# Fitting a minibinder to a Nocardia WhiB regulator

A phenylalanine in a loop of the target, a WhiB family transcriptional regulator from Nocardia, offered an aromatic ring for a binder to rest against. The site around it combined helical valines and alanines with charged side chains and a polar loop.

Target sequence: MTETAFPTWRDRAACRDHDPELWFPLPSQTATTARAICVDCPVRRACGAEALTTGENFGIRAGFSMSNERAALRVFLDVVSGLCDTCGREMHVKINLRTCAECRRVARGEAGDHEAVRAHIEHLREVARMTIRDIANRAGVARATVRDIGTGARTAITSDTATRILAVEPAGVRV

The starting design was a helical minibinder of 76 residues: SEKERRKEVLELVKKAFELVDIMNYKAKDNPELMKLIKEMNGNTAFSFAYYQADPEFAFELIQEALSIAEEIEKKA

All structures here, and all verdicts on whether binding rose, fell or held steady, were computed rather than measured. Each trial made one or more replacements in the parent, meaning the best design up to that point, and was compared with it.

## Trial 1: N41→Q and A49→V

Both replacements lay in the binder's second helix, where N41 hydrogen-bonded to target E69 and A49 rested against target F64 and F76. The computed result was weaker binding, and the parent was retained.

Binder Q41 kept the hydrogen bond, and V49 reached target A72 and V75 as well as both rings. Elsewhere, binder A53, L61 and E64 lost contact with target V79, R147 and R143, respectively. The branched valine may have propped the helix away from the surface, although its effect could not be separated from that of the longer glutamine.

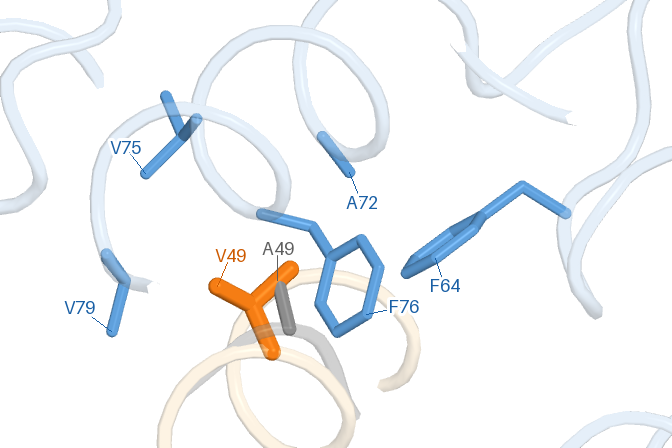
Binder A49→V, with the old side chain in gray, the new one in orange, and target F64, A72, V75, F76 and V79 in blue. Dashes in these pictures mark polar contacts in a single prediction; the text counts only contacts that most of the models share.

## Trial 2: F17→L, Y51→R and E64→D

Binder F17, in the first helix, lay against target T30 and R35 and made a backbone hydrogen bond to T30. Binder Y51, in the second, grazed target V39, while E64, in the third, formed salt bridges with target R133 and R143. The replacements left the predicted hold on the target far looser than the parent's, and none was kept.

The variant could not be placed reliably, so its contacts were unknown. Losing an aromatic ring, adding a positive charge near an arginine-bearing surface and shortening an acidic side chain were all plausible causes.

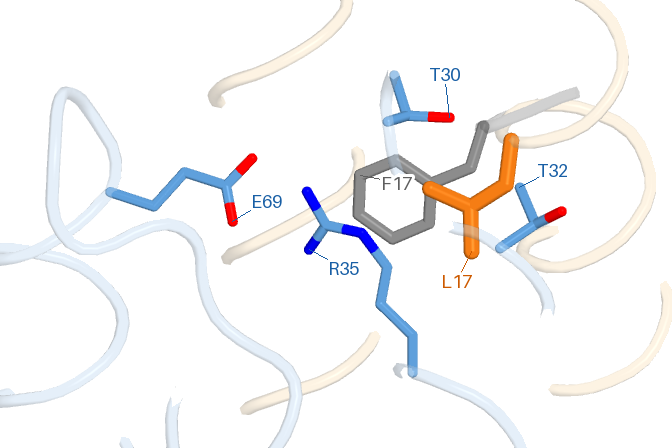
Binder F17→L near target T30, T32, R35 and E69, with the variant laid onto the parent's pose.

## Trial 3: V20→Y, N24→T and A45→M

In the binder's first helix, V20 touched target T30, and N24 hydrogen-bonded to the backbone of target S28. In the second, A45 sat against target E69. The model suggested that these replacements left affinity far lower than before, so the parent stood.

No trustworthy arrangement of the complex emerged. Tyrosine and methionine are much larger than the residues they replaced and may have crowded the interface, while threonine is a poor helix former. The trial could not distinguish among these explanations.

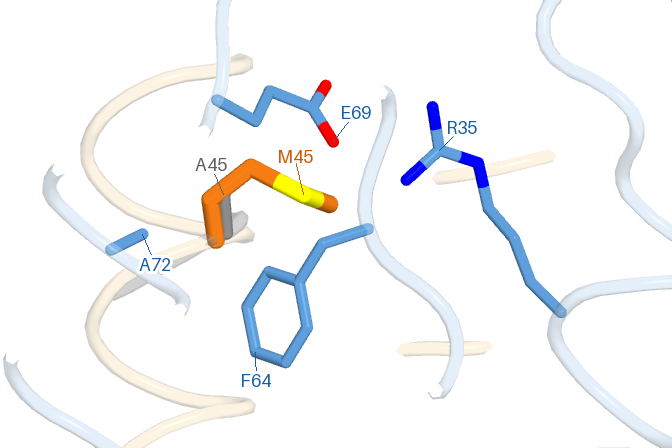
Binder A45→M with target R35, F64, E69 and A72.

## Trial 4: N24→S

Binder N24, which leaned on target S28 and hydrogen-bonded to its backbone, was now replaced alone. With serine there, the complex was predicted to be more stable, and this variant became the parent.

Binder S24 made no lasting contact, but its neighbor Y25 settled against target S28. Binder F17 lost its contacts with target T30, and binder E18 left target T32. The smaller residue perhaps let the first helix sit differently along the polar loop, though the contacts alone did not explain the gain.

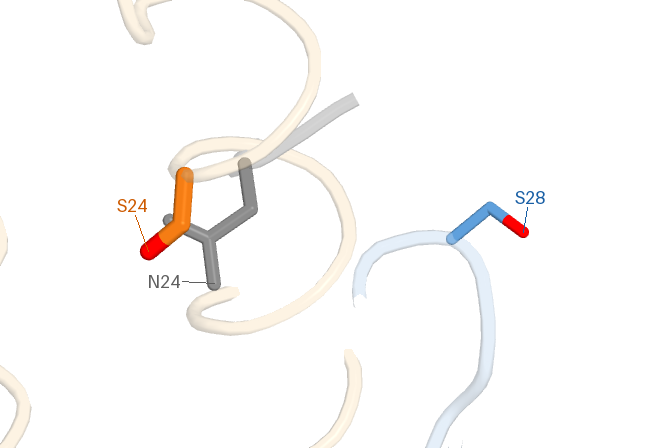
Binder N24→S beside target S28.

## Trial 5: A16→G

Binder A16 lay in the first helix and had no persistent contact with the target. Weaker binding was computed for glycine at this position, and the parent stayed as it was.

G16 made no steady contact either, so the interface offered no explanation. Glycine's flexible backbone generally makes a helix more costly to form, which may have mattered in this parent.

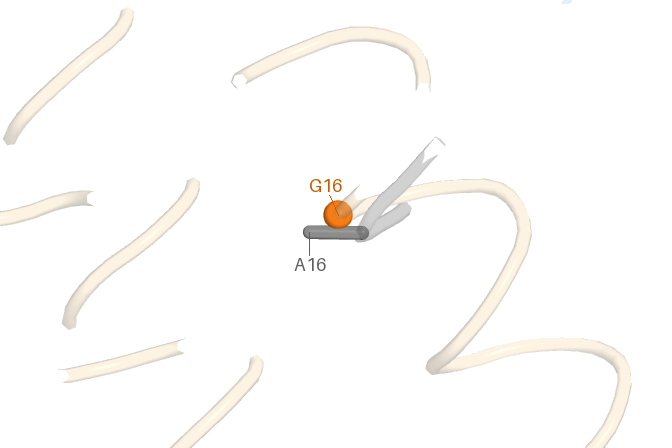
Binder A16→G, with no target residue close enough to be drawn.

## Trial 6: A45→S

The methyl group of binder A45, in the second helix, rested on target E69. Serine left the binder's modelled grip looser than the parent's, and the variant was set aside.

Binder S45 still touched target E69, and binder N43 gained contact with target R147. The new hydroxyl found no hydrogen-bond partner on the target. A polar group that gives up water without such a partner carries a cost, one possible reason for the result.

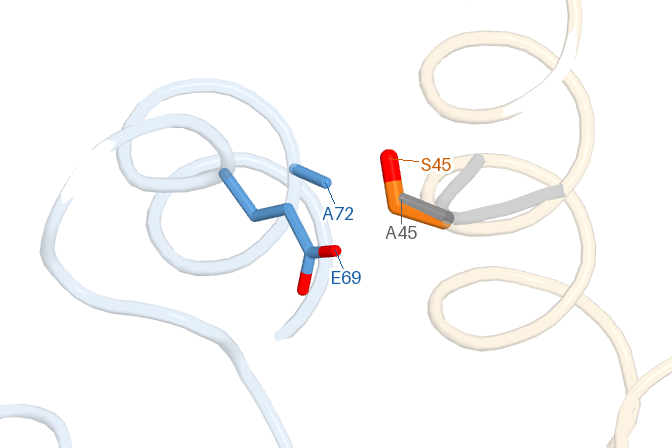
Binder A45→S with target E69 and A72.

## Trial 7: E11→S

Binder E11 belonged to the first helix and did not engage the target in any steady way. With serine in its place, the model put affinity lower than before, and glutamate was kept.

S11 likewise stayed clear of the target, while binder D21 gained a hydrogen bond to target T30, which did not account for a loss. Glutamate favors helices more than serine does, and its charge can act at a distance, so either property might have contributed.

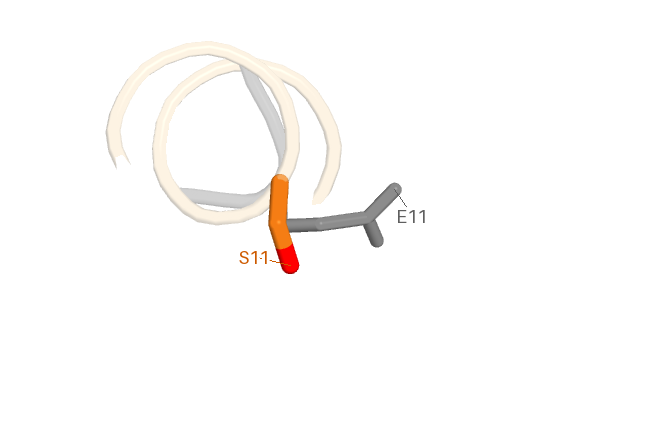
Binder E11→S, with no target residue near enough to appear.

## Trial 8: A53→H

At the end of the binder's second helix, A53 only brushed target V79 and H92. Once the binder carried histidine there, the complex was expected to be less stable, so the parent was unchanged.

Binder H53 packed against target V79. In addition, binder K14 met target T32, and binder D21 hydrogen-bonded to target T30. These added contacts left the outcome unexplained, although placing a polar ring against a hydrophobic valine may have been a poor exchange for contact with water.

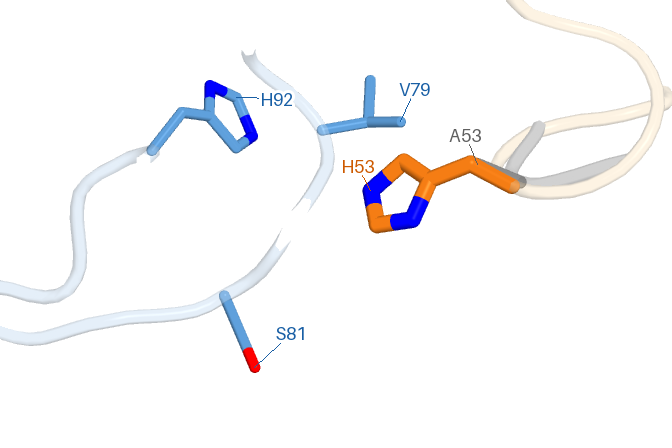
Binder A53→H with target V79, S81 and H92.

## Trial 9: F48→V

Binder F48 extended from the second helix to target V39, G63 and F64, the loop phenylalanine. The calculation for valine gave far weaker binding, and the replacement was dropped.

Binder V48 reached only target F64. The first helix's contacts changed too: binder F17 and V20 engaged target T30, while binder Y25 left target S28. Valine was probably too short to cover the hydrophobic patch that the ring had spanned. As the sole replacement, it marked F48 as an anchor of the predicted interface.

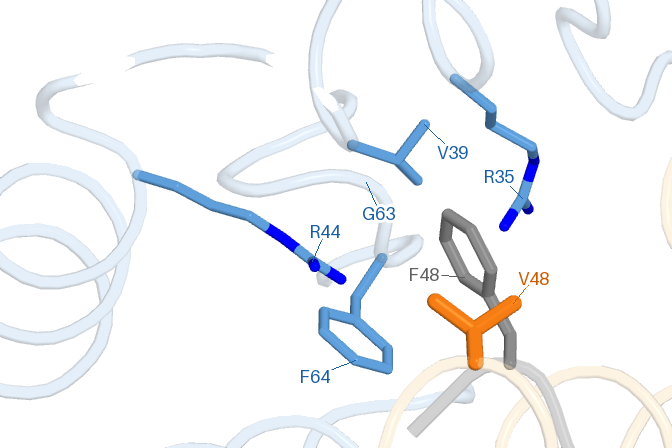
Binder F48→V among target R35, V39, R44, G63 and F64.

## Trial 10: K14→M, A45→S and S67→A

Binder K14, in the first helix, skimmed target T32 and A36. Binder A45 lay against target E69, and S67, in the third helix, hydrogen-bonded to target R133. Together the replacements tightened the predicted hold, and all three passed into the new parent.

Binder M14 nestled against target T32, R35 and A36. Binder S45 stayed on target E69, and A67 scarcely reached target R133. Methionine is long and flexible like lysine but uncharged, so it plausibly fitted better beside an arginine. Since A45→S alone had fared worse, the benefit more likely came from the other replacements, though neither was tested by itself.

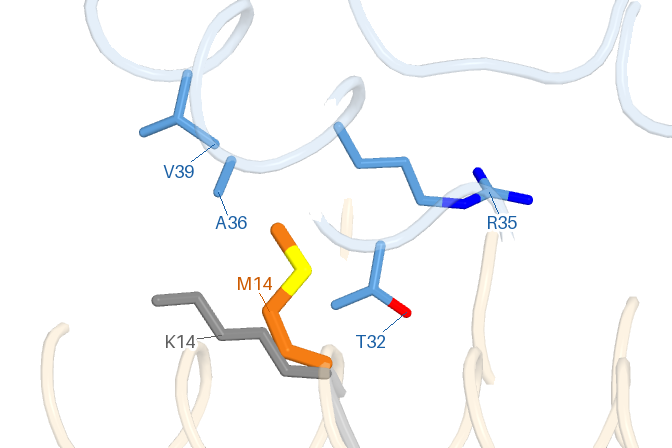
Binder K14→M with target T32, R35, A36 and V39.

## Trial 11: Y25→M and F48→Y

Binder Y25 lay over target P27 and S28 in the polar loop, and binder F48 covered target V39, G63 and F64. The model indicated lower affinity for this pair of replacements, and the parent remained.

Binder M25 held on to target S28 but not P27. Binder Y48 preserved the ring's packing and added hydrogen bonds to target R44 and the backbone of R35. However, binder D21 lost its hydrogen bond to the backbone of target A31, and binder N41 stopped packing against target E69. Aromatic rings pair well with proline, so losing that contact may have hurt, or the added hydroxyl may have nudged the binder out of position.

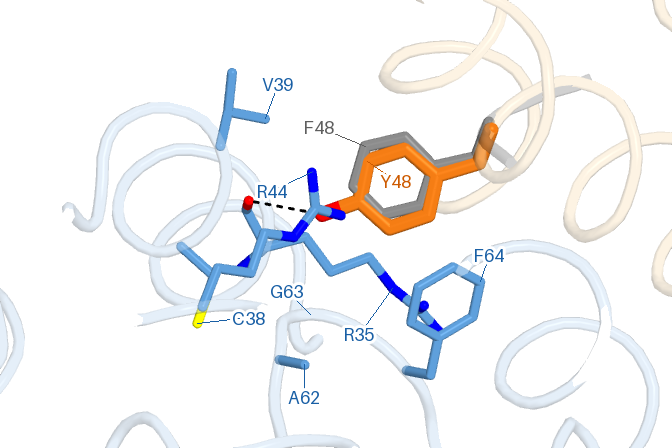
Binder F48→Y with target R35, C38, V39, R44, A62, G63 and F64.

## Trial 12: M14→N

Binder M14 stretched along T32, R35 and A36 of a target helix. With asparagine substituted, the complex was predicted to be less stable, and methionine stayed.

Binder N14 made only glancing contact with target T32. Binder E18 gained a hydrogen bond to that threonine, but binder L10 came away from target V39. A short, polar amide apparently could not reproduce methionine's nonpolar packing, suggesting that removing lysine's charge was not all this position needed.

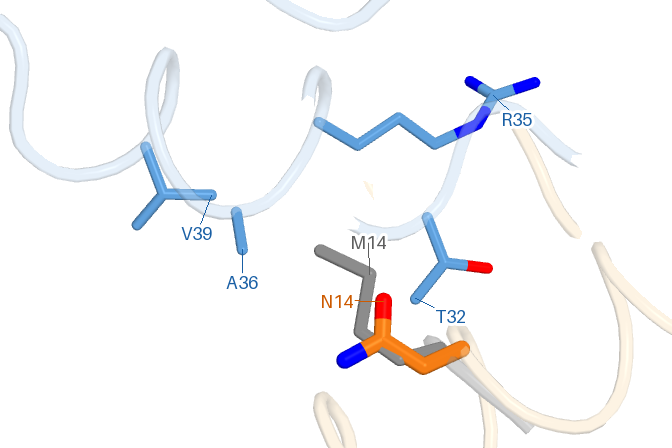
Binder M14→N with target T32, R35, A36 and V39.

## Trial 13: A16→G and E64→K

Binder A16 still had no steady partner, whereas E64, in the third helix, formed salt bridges with target R133 and R143. Tighter binding was computed for the pair, and both replacements were carried forward.

Neither new residue held a lasting contact. Binder E39 also lost its links to target R143 and R147, and binder M14 left target T32. Because A16→G had fared worse in an earlier parent, E64→K was the likelier source of the gain, though it was never tried alone. The contacts did not explain why giving up salt bridges would help. Conceivably, releasing those arginines let the rest of the interface settle.

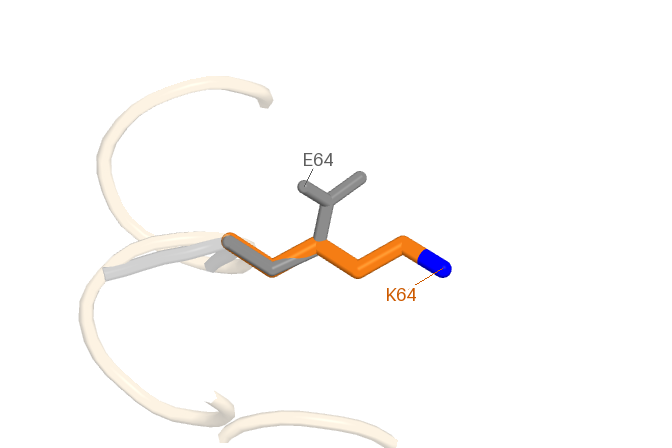
Binder E64→K, with the old binder laid onto the new pose and no target residue close enough to be drawn.

## Trial 14: F46→W and Q52→N

In the binder's second helix, F46 pressed against target A71, A72 and V75, while Q52 lightly touched target R44 and F76. These replacements left the expected hold far looser than the parent's, and both were discarded.

The model found no dependable placement for the variant. Tryptophan's larger ring system may not have fitted where phenylalanine lay close to small side chains, but a cost from shortening Q52 could not be excluded.

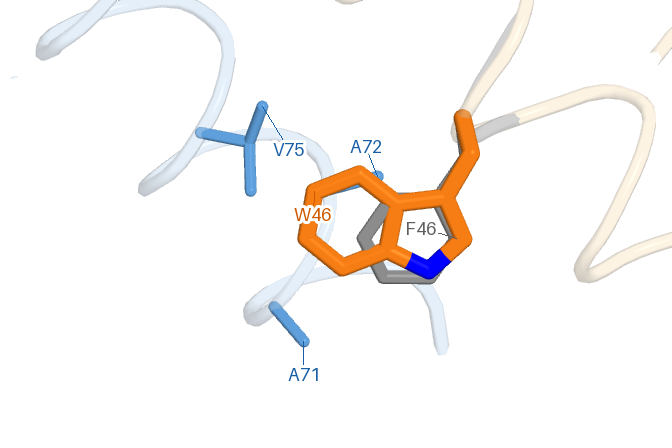
Binder F46→W near target A71, A72 and V75, with the variant laid onto the parent's pose.

## Trial 15: F17→L and E18→V

In the binder's first helix, F17 lay along target R35, and E18 just reached target T30 and T32. The model suggested far lower affinity after these replacements, and the parent was kept.

The variant's position on the target was too uncertain to assign contacts. An aromatic face suits arginine in a way that leucine cannot match, and both trials containing F17→L fared far worse. Each included other replacements, however, and valine might itself have weakened the helix here.

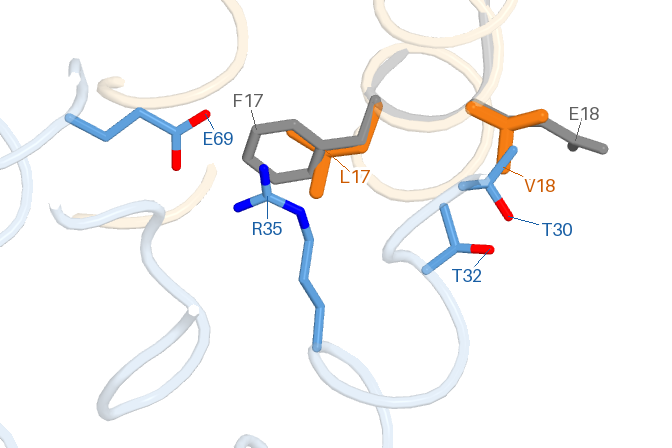
Binder F17→L and E18→V near target T30, T32, R35 and E69, with the variant laid onto the parent's pose.

## The resulting design and what the target favored

The best design came from trial 13 and carried K14→M, A16→G, N24→S, A45→S, E64→K and S67→A. It was predicted to bind far better than the starting design, with a confidently modelled interface.

Final sequence: SEKERRKEVLELVMKGFELVDIMSYKAKDNPELMKLIKEMNGNTSFSFAYYQADPEFAFELIQKALAIAEEIEKKA

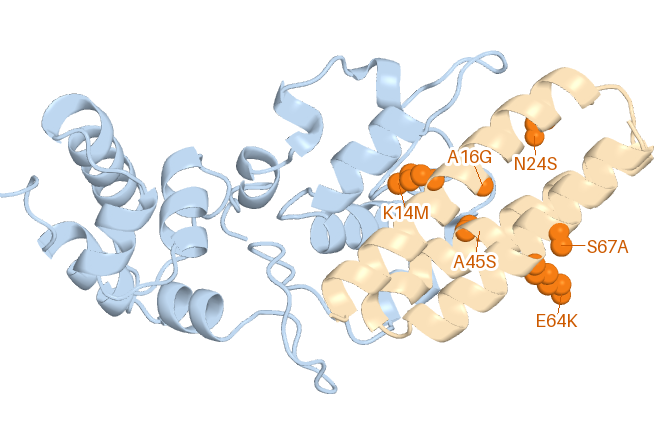
The whole final complex, with the target in pale blue, the binder in pale orange and side chains that differ from the start as orange spheres.

The predictions favored a closely fitted hydrophobic face on the binder's second helix. Phenylalanine at 48, spanning target V39, G63 and F64, had the clearest support. Binder F46 and Y50 covered the target from A71 to V79, with small alanines at 49 and 53, while N41 and a small residue at 45 met target E69.

On the binder's first helix, they favored a long nonpolar residue at 14 and probably an aromatic ring at 17, both against target R35, with L10 on target V39. Along the target's polar loop, binder D21 hydrogen-bonded to the backbone of A31, and binder Y25 covered P27 and S28, next to a small serine at binder position 24.

The predictions argued against shrinking binder residues 14 or 48, putting histidine at 53 or serine at 11 and, less certainly, adding bulk at 45, 46 or 49. Binder G16 and S45 were carried along in successful combinations, but each was unfavorable when tried alone. The third helix's salt bridges appeared dispensable, and extra hydrogen bonds were no guarantee of tighter predicted binding.